Researcher: An arginine stands out on a helix of our target, a DUF7683 domain-containing protein from Flavobacterium, beside a run of isoleucines and threonines. The binder is an antibody Fv, numbered sequentially along each chain.

Target: MPYKRNNIVKIVTYIQESEYSNDLINREINCSHIPITILRTIFNNVGDDYEMFLPYEINLEKSITLNSFMNPPIMFDFSKYEYALQRYGDYEAI

Starting design: VH: EVQLQQSGVELVRAGSSVKMSCKASGYTFADYVMNWVKQRPGQGLEWIGYNDISNGYIAYNEKFKGKTTLTVDKSSSTAYMQLRSLTSEDSAVYFCARMYDPVEEELKEYWGQGTTLTVSS VL: DIQMTQIPSSLSASLGDRVSISCRASQDVVKVLNWYQQKPDGTIKLLIYFTSNLASGVPSRFSGSGSGTDYSLTISNLEQEDIATYFCQQLGYMSFTFGGGTKLEIK

Predicted structure:
């Protein structure tokens, strides 16, 4: 988790693409433009994690809905990768 | 109780700018998304844009880019919309609306009462 | 951008009737579609979100359905308070387009 070192923490949303075998992140695709209320509706099980800071698994159905917000669309490959929605604070240069 | 109180009627001359407000109460302002919607007299609804206050992202309908600026003041729980270079086509009622959120016990979308803008030549 | 075609533009029905209002999107909106009611005094209320989910306090005589490009709002057992204009809105693409509206009158 990021913490302060004279940087402004900014909340960003990513779709994380990870390898099955080793859980290494292959890439992160920024989707901070998707409204938080839409994300809470798509995932519909955030419990008390209102900020959605826990990872949320993206299955085929959710990928189709999320992709409608993406330009260009994401090339999902569930045979090679697993996907999660992740929001977190990010460091910004001052 | 959730309330969105919009600023009153605006009468302005063509070519000027106006900034209208939407003051929120009864919920945590910074956790939600504020939409803005236009309705010309006797016509339907047109989406202007939103401010996702949770992360600061602002989106505009392409028709309103360059016409509209959306801002918020978190300390006063107030959302603002500025319209510039006003023409008679901008005469309408403008609504703010807090998007519904399924994490709340009451699954409602809350709309302000609207601000009526009249642009005179 | 996405165009939303809403049919009919106006509708006259009797108390107790069942009516349906149709929205067609110019492309698949992946069920991210809401329905709104605007009363004659101008007040606006969310009825249904994500195609078929009823908002709080909305009577169960309202229902929504659809997928792909075709969506509908059904009102069963019409009541006097249902006199309003109804709008769909797609939120599956960033233009968040409203339909043109359907004005409902009770004859």
């Amino acid at each position: 988790m990021p913490y302060k070192r004279n940087n402004i923490v900014k909340i960003v949303t990513y779709i994380q693409e990870s390898e099955y075998s080793n859980d290494l992140i292959n890439r992160e695709i920024n989707c901070s433009h998707i409204p938080i209320t839409i994300l809470r509706t798509i995932f519909n099980n955030v419990g008390d994690d209102y900020e959605m800071f826990l990872p949320y698994e993206i299955n085929l159905e959710k990928s189709i809905t999320l992709n409608s917000f993406m330009n260009p669309p994401i090339m999902f490959d569930f045979s090679k990768y697993e996907y999660a929605l992740q929001r977190y604070g990010d460091y910004e240069a001052i | 109780e959730v309330q969105l109180q919009q600023s009153g009627v605006e009468l302005v001359r063509a070519g000027s700018s106006v900034k209208m407000s939407c003051k929120a109460s009864g919920y945590t302002f910074a956790d939600y998304v504020m939409n803005w919607v236009k309705q010309r007299p006797g016509q339907g609804l047109e989406w202007i844009g939103y401010n996702d206050i949770s992360n600061g992202y602002i989106a505009y309908n392409e028709k309103f880019k360059g016409k509209t600026t959306l801002t918020v003041d978190k300390s006063s729980s107030t959302a603002y919309m500025q319209l510039r270079s006003l023409t008679s086509e901008d005469s309408a009622v403008y609504f703010c609306a807090r998007m519904y959120d399924p994490v709340e016990e009451e699954l409602k979308e809350y709309w302000g009462q609207g601000t009526t803008l009249t642009v005179s030549s | 951008d996405i165009q939303m075609t809403q049919i009919p533009s106006s509708l006259s029905a009797s108390l107790g009737d069942r009516v349906s209002i149709s929205c067609r999107a110019s492309q698949d909106v992946v069920k991210v579609l809401n329905w709104y009611q605007q009363k004659p005094d101008g007040t606006i209320k969310l009825l249904i979100y994500f195609t078929s989910n009823l908002a709080s306090g909305v009577p169960s005589r309202f229902s929504g359905s659809g997928s792909g490009t075709d969506y509908s709002l059904t009102i069963s057992n019409l009541e006097q308070e249902d006199i309003a204009t109804y709008f769909c809105q797609q939120l599956g693409y960033m233009s968040f387009t409203f339909g043109g509206g359907t004005k409902l009158e009770i004859k």

Modeller: That is target Arg40. Every structure and outcome here is a computational estimate, and none has been measured. Each trial builds on the reference, the best design so far, and is compared with it.

Researcher: Heavy-chain Asn55 lies against target Ile11 and hydrogen-bonds to the backbone of target Ser32. Does Asn55→Val improve complementarity?

Modeller: No, predicted binding worsens. The variant has no reliable placement on the target. Valine's side chain cannot hydrogen-bond, which may be the cost.

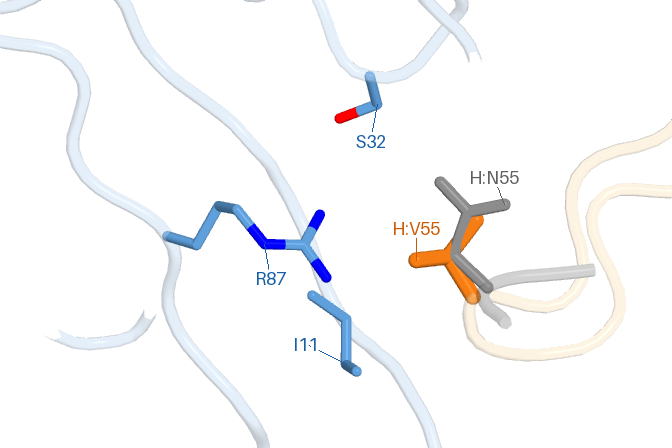
Heavy-chain Asn55→Val near target Ile11, Ser32 and Arg87, with the old side chain gray, the new one orange and target residues blue. Each close-up shows one of several predicted models, with close polar atoms joined by dashes; the text follows the consensus of the predictions, so the two can differ.

Researcher: Heavy-chain Tyr50 rests on target Pro35 and hydrogen-bonds to the backbone of target His33. How would Tyr50→Trp change the interaction?

Modeller: It is predicted to weaken it greatly, leaving the complex uncertain. Tryptophan is bulkier and lacks the hydroxyl, so it probably cannot reproduce both contacts.

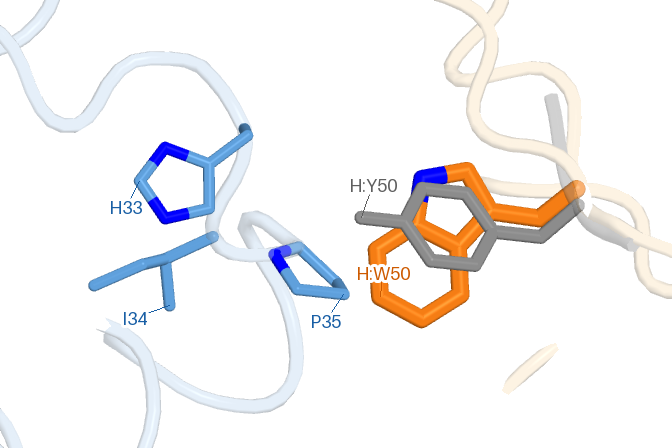
Heavy-chain Tyr50→Trp, laid onto the earlier pose, with target His33, Ile34 and Pro35.

Researcher: Light-chain Val32 grazes target Thr65, and the light-chain Gly92 backbone hydrogen-bonds to target Ser68. Does Val32→Ala + Gly92→Leu make a better or worse binder?

Modeller: A much worse one, by prediction, with no dependable pose. Leucine might crowd the space glycine leaves, but the two effects cannot be separated.

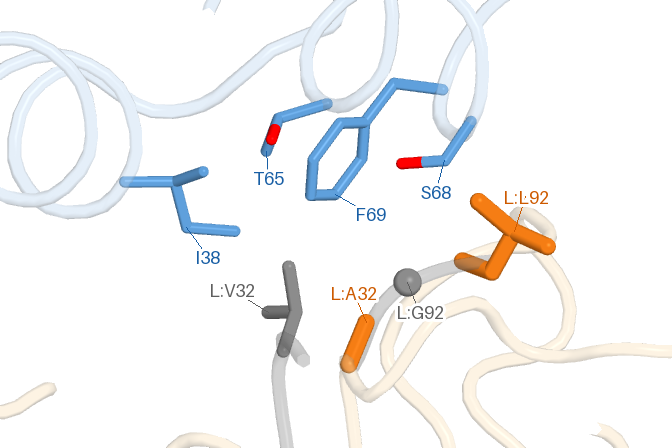
Light-chain Val32→Ala + Gly92→Leu with target Ile38, Thr65, Ser68 and Phe69.

Researcher: Light-chain Phe50 covers target Thr41 and Ile42. Your call on Phe50→Ala: keep, cut or indifferent?

Modeller: Cut; computed binding falls sharply, and the docking is unresolved. A methyl group presumably leaves bare the helix surface that the ring covers.

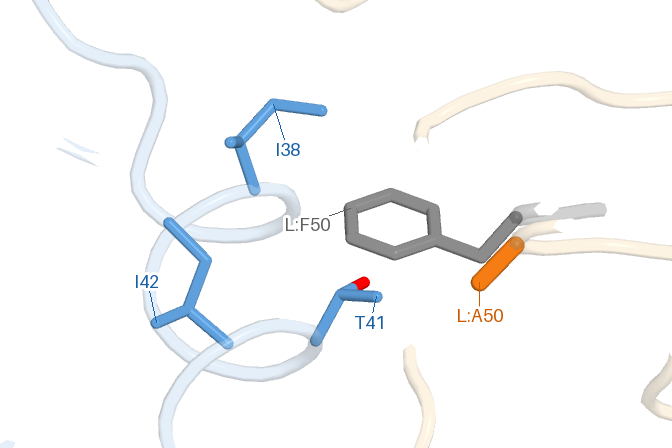
Light-chain Phe50→Ala with target Ile38, Thr41 and Ile42.

Researcher: Light-chain Tyr93 leans on target Ser68. Does Tyr93→Arg improve the fit?

Modeller: Yes, predicted binding improves, and this becomes the reference. Arginine still meets that serine, and light-chain Val30 now reaches it too. No salt bridge appears, so the contacts explain little of the gain.

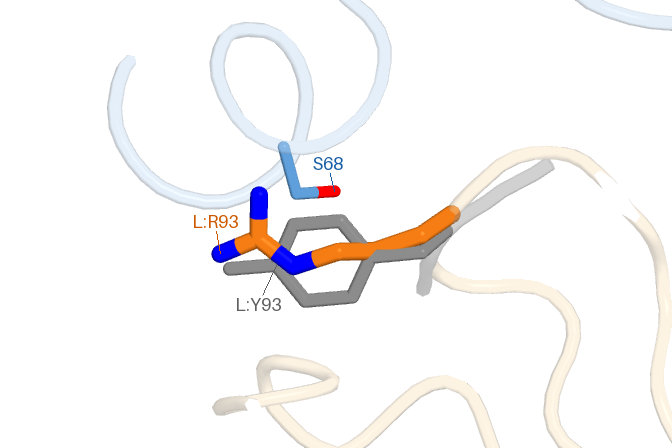
Light-chain Tyr93→Arg with target Ser68.

Researcher: Back to light-chain Val32 and Gly92, at target Thr65 and Ser68 respectively. What would Val32→Gln + Gly92→His do?

Modeller: It would weaken the modelled interaction. The glutamine hydrogen-bonds to target Ser68 and touches Phe69, while the histidine meets Ser68 without the backbone bond. Light-chain Val30, Phe50 and Leu91 lose target Thr65, Ile42 and Ile38, respectively. The added bulk may displace neighboring packing.

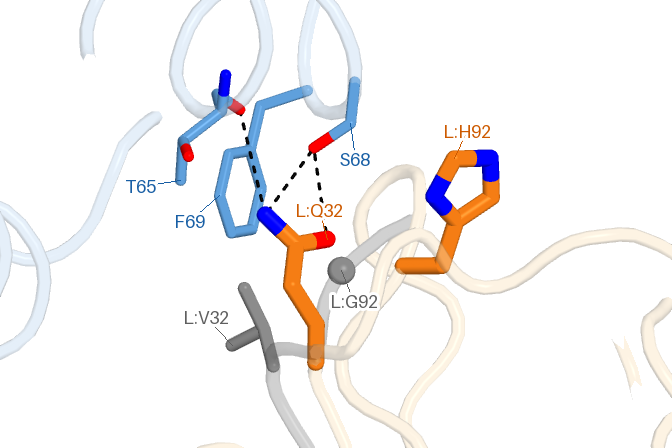
Light-chain Val32→Gln + Gly92→His with target Thr65, Ser68 and Phe69.

Researcher: Heavy-chain Asp101, in CDR-H3, contacts target Thr37 and forms a salt bridge with target Arg40. Is Asp101→Trp better or worse?

Modeller: Far worse, the prediction says. Tryptophan lies against target Arg40 and Tyr50, and heavy-chain Tyr100 picks up target Thr37, but the salt bridge is gone. Extra surface apparently cannot replace the charge pair.

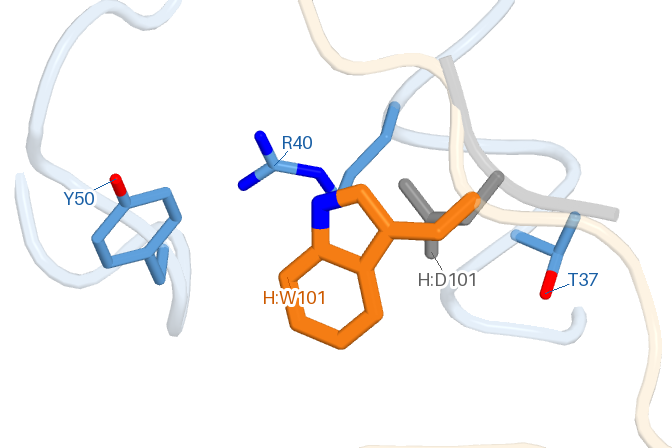
Heavy-chain Asp101→Trp with target Thr37, Arg40 and Tyr50.

Researcher: Heavy-chain Ser54 sits against target Ile36. Keep or cut Ser54→Phe?

Modeller: Cut; expected binding worsens. The ring reaches target Ile11 and Glu51 as well as Ile36. Heavy-chain Asn55 trades its bond to target Ser32 for bonds to Ile11 and Arg87, and light-chain Arg93 and Phe96 lose contacts. The ring may shift the whole fit, so more local contact need not help.

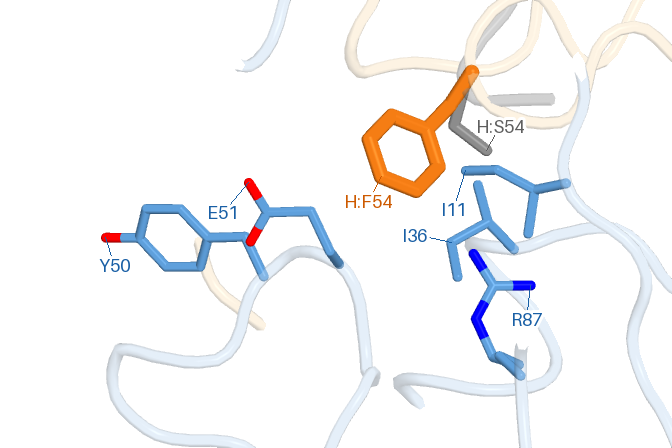
Heavy-chain Ser54→Phe with target Ile11, Ile36, Tyr50, Glu51 and Arg87.

Researcher: Heavy-chain Tyr32 only brushes target Arg40. Does Tyr32→His improve complementarity?

Modeller: Yes, computed binding improves, and the substitution joins the reference. The histidine and heavy-chain Asp101 both gain hydrogen bonds to target Tyr50. A smaller polar ring may suit this edge of the site.

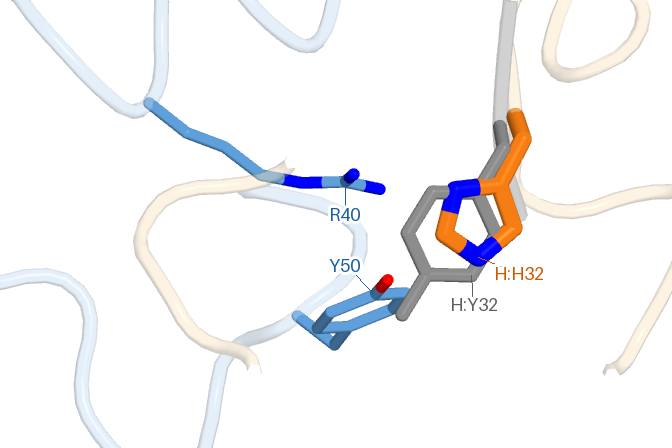
Heavy-chain Tyr32→His with target Arg40 and Tyr50.

Researcher: Heavy-chain Ser54 touches target Ile36, and light-chain Phe50 spans target Thr41 and Ile42. How would Ser54→Asn + Phe50→Leu change things?

Modeller: The pair is predicted to weaken binding. Asparagine adds hydrogen bonds to target Glu51 and Arg87, but leucine holds only Thr41. Both bonds to target Tyr50 disappear, as does light-chain Tyr49's contact with target Thr41. Lost helix coverage may outweigh the new bonds, though either substitution could be responsible.

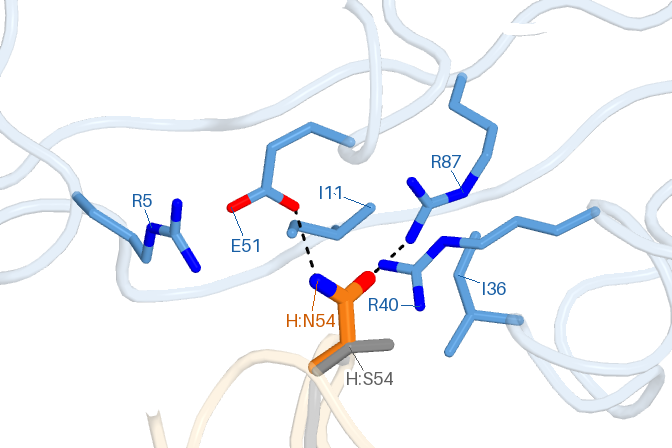
Heavy-chain Ser54→Asn with target Arg5, Ile11, Ile36, Arg40, Glu51 and Arg87.

Researcher: Heavy-chain Asp101 now engages target Thr37, Arg40 and Tyr50, while light-chain Leu91 rests on target Ile38. Better or worse with Asp101→Gly + Leu91→Gly?

Modeller: Much worse in the prediction, and no trustworthy pose emerges. Glycines remove a charge pair and a hydrophobic contact together, and may loosen both loops. Their shares are unknown.

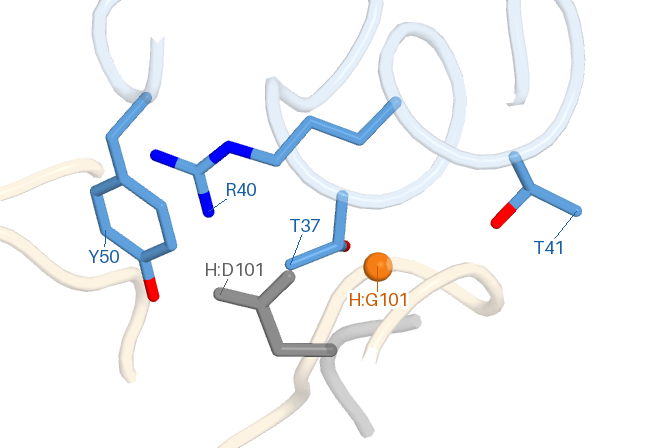
Heavy-chain Asp101→Gly, laid onto the earlier pose, with target Thr37, Arg40, Thr41 and Tyr50.

Researcher: Heavy-chain Met99 lies across target Thr37 and Ile38, and light-chain Phe50 across target Thr41 and Ile42. Your call on Met99→Asn + Phe50→Tyr?

Modeller: Cut; modelled binding drops steeply. Asparagine retains only target Thr37, and tyrosine only Thr41. Light-chain Leu91 also leaves target Ile38, and light-chain Tyr49 leaves target Thr41. Both replacements add polarity beside isoleucines, a plausible mismatch, though neither is tested alone.

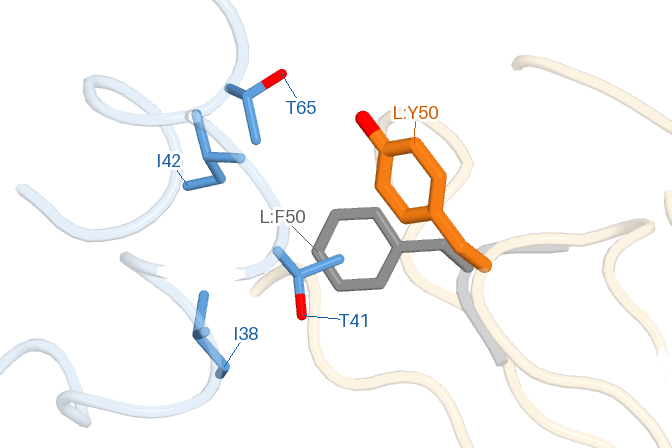
Light-chain Phe50→Tyr with target Ile38, Thr41, Ile42 and Thr65.

Researcher: Heavy-chain Val33 touches target Pro35, and light-chain Phe96 touches target Pro35 and Phe69. Does Val33→Tyr + Phe96→Gln fit better?

Modeller: No, predicted binding is far worse, with no convincing arrangement of the complex. Crowding by tyrosine, loss of the nonpolar phenylalanine, or both could disrupt the packing around the proline.

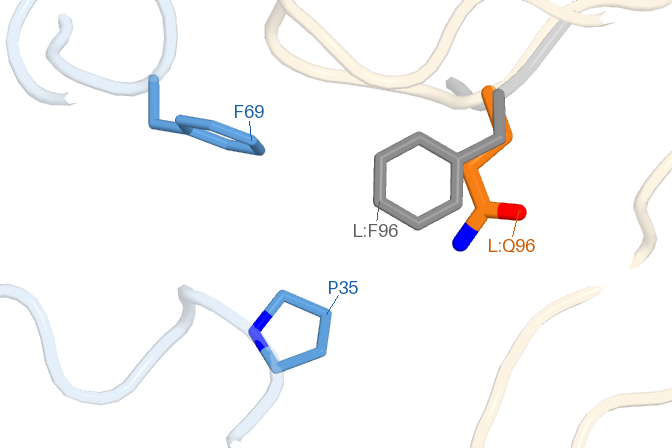
Light-chain Phe96→Gln, laid onto the earlier pose, with target Pro35 and Phe69.

Researcher: In the reference, heavy-chain Asp31 forms a salt bridge with target Arg5, bonds through its backbone to target Arg40, touches target Tyr50 and sits near target Glu51, a like charge. Heavy-chain Tyr100 skims target Thr37 and Thr41. What would Asp31→Arg + Tyr100→Phe do?

Modeller: It would strengthen predicted binding, so both are carried forward. Arginine keeps the backbone bond and the contact with target Tyr50, while phenylalanine still only skims the helix. Heavy-chain Val33 gains target Thr37, and heavy-chain Met99 gains target Pro35. The Arg5 bridge and both hydrogen bonds to target Tyr50 go, so they seem dispensable here. Relieving repulsion from target Glu51 may help, but neither substitution can take sole credit.

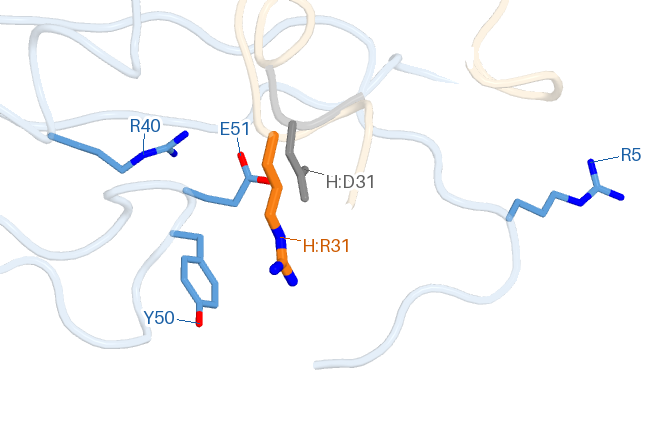
Heavy-chain Asp31→Arg with target Arg5, Arg40, Tyr50 and Glu51.

Researcher: Heavy-chain Tyr57 lies along target Ser32 and His33, and light-chain Gly92 has its backbone bond to target Ser68. Does Tyr57→Asn + Gly92→Leu give a better or worse binder?

Modeller: A far worse one, as computed. Asparagine hardly reaches the target loop. Leucine meets target Ser68 without that bond, and despite new contacts nearby, light-chain Val30, Phe50 and Leu91 lose target Thr65, Ile42 and Ile38. The same losses accompany histidine at light-chain 92, suggesting crowding, although that position never changes alone.

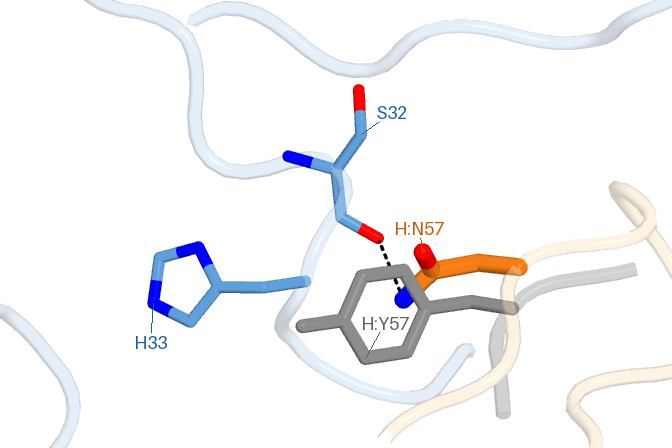
Heavy-chain Tyr57→Asn with target Ser32 and His33.

Researcher: Light-chain Val32 still just grazes target Thr65. Keep, cut or indifferent on Val32→Leu?

Modeller: Indifferent; predicted binding is about level, and the reference stands. Leucine settles against target Thr65 and Phe69, but light-chain Leu91 loses target Ile38. The gain and loss may cancel.

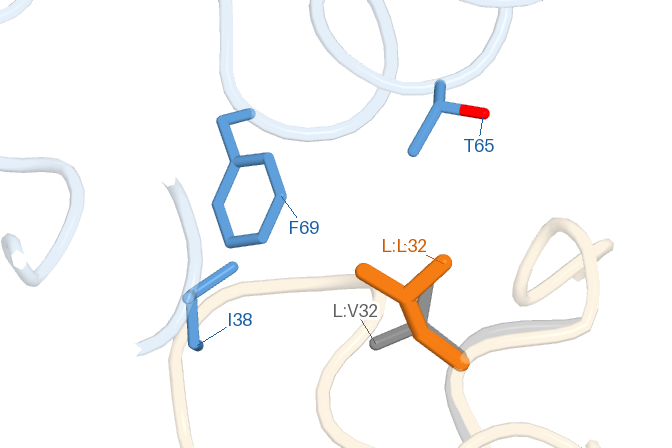
Light-chain Val32→Leu with target Ile38, Thr65 and Phe69.

Researcher: Which design is best overall?

Modeller: The one with heavy-chain Asp31→Arg + Tyr32→His + Tyr100→Phe and light-chain Tyr93→Arg. It is predicted to bind far better than the starting design, with a confidently modelled interface.

Final design: VH: EVQLQQSGVELVRAGSSVKMSCKASGYTFARHVMNWVKQRPGQGLEWIGYNDISNGYIAYNEKFKGKTTLTVDKSSSTAYMQLRSLTSEDSAVYFCARMFDPVEEELKEYWGQGTTLTVSS VL: DIQMTQIPSSLSASLGDRVSISCRASQDVVKVLNWYQQKPDGTIKLLIYFTSNLASGVPSRFSGSGSGTDYSLTISNLEQEDIATYFCQQLGRMSFTFGGGTKLEIK

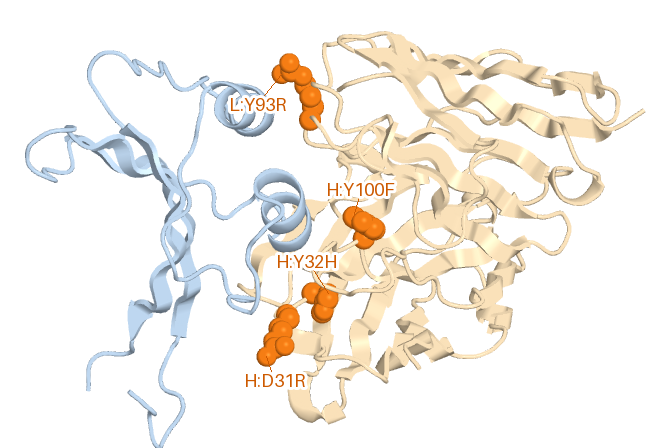
The whole final complex, with the target pale blue, the binder pale orange and side chains that differ from the start as orange spheres.

Researcher: So what does this target want from a binder?

Modeller: The predictions favor a charge pair flanked by close nonpolar packing. Target Arg40 wants an acidic partner at heavy-chain 101, and target Thr41 and Ile42 want a phenylalanine ring at light-chain 50. Target Pro35, Ile38 and Phe69 are covered by heavy-chain Val33 and Met99 and light-chain Leu91 and Phe96, though the evidence for those comes from paired substitutions. Along the target loop from Ser32 to Pro35, the predictions favor heavy-chain Tyr50 and Asn55, which hydrogen-bond to its backbone, and probably heavy-chain Tyr57.

The gains come at the margins: arginine at light-chain 93, histidine at heavy-chain 32, and arginine at heavy-chain 31 together with phenylalanine at 100. The predictions argue against bulk at heavy-chain 54 and probably light-chain 92, against shrinking the nonpolar side chains or making them polar, and against adding contacts at the expense of the Arg40 salt bridge or the packing on target Ile38 and Ile42.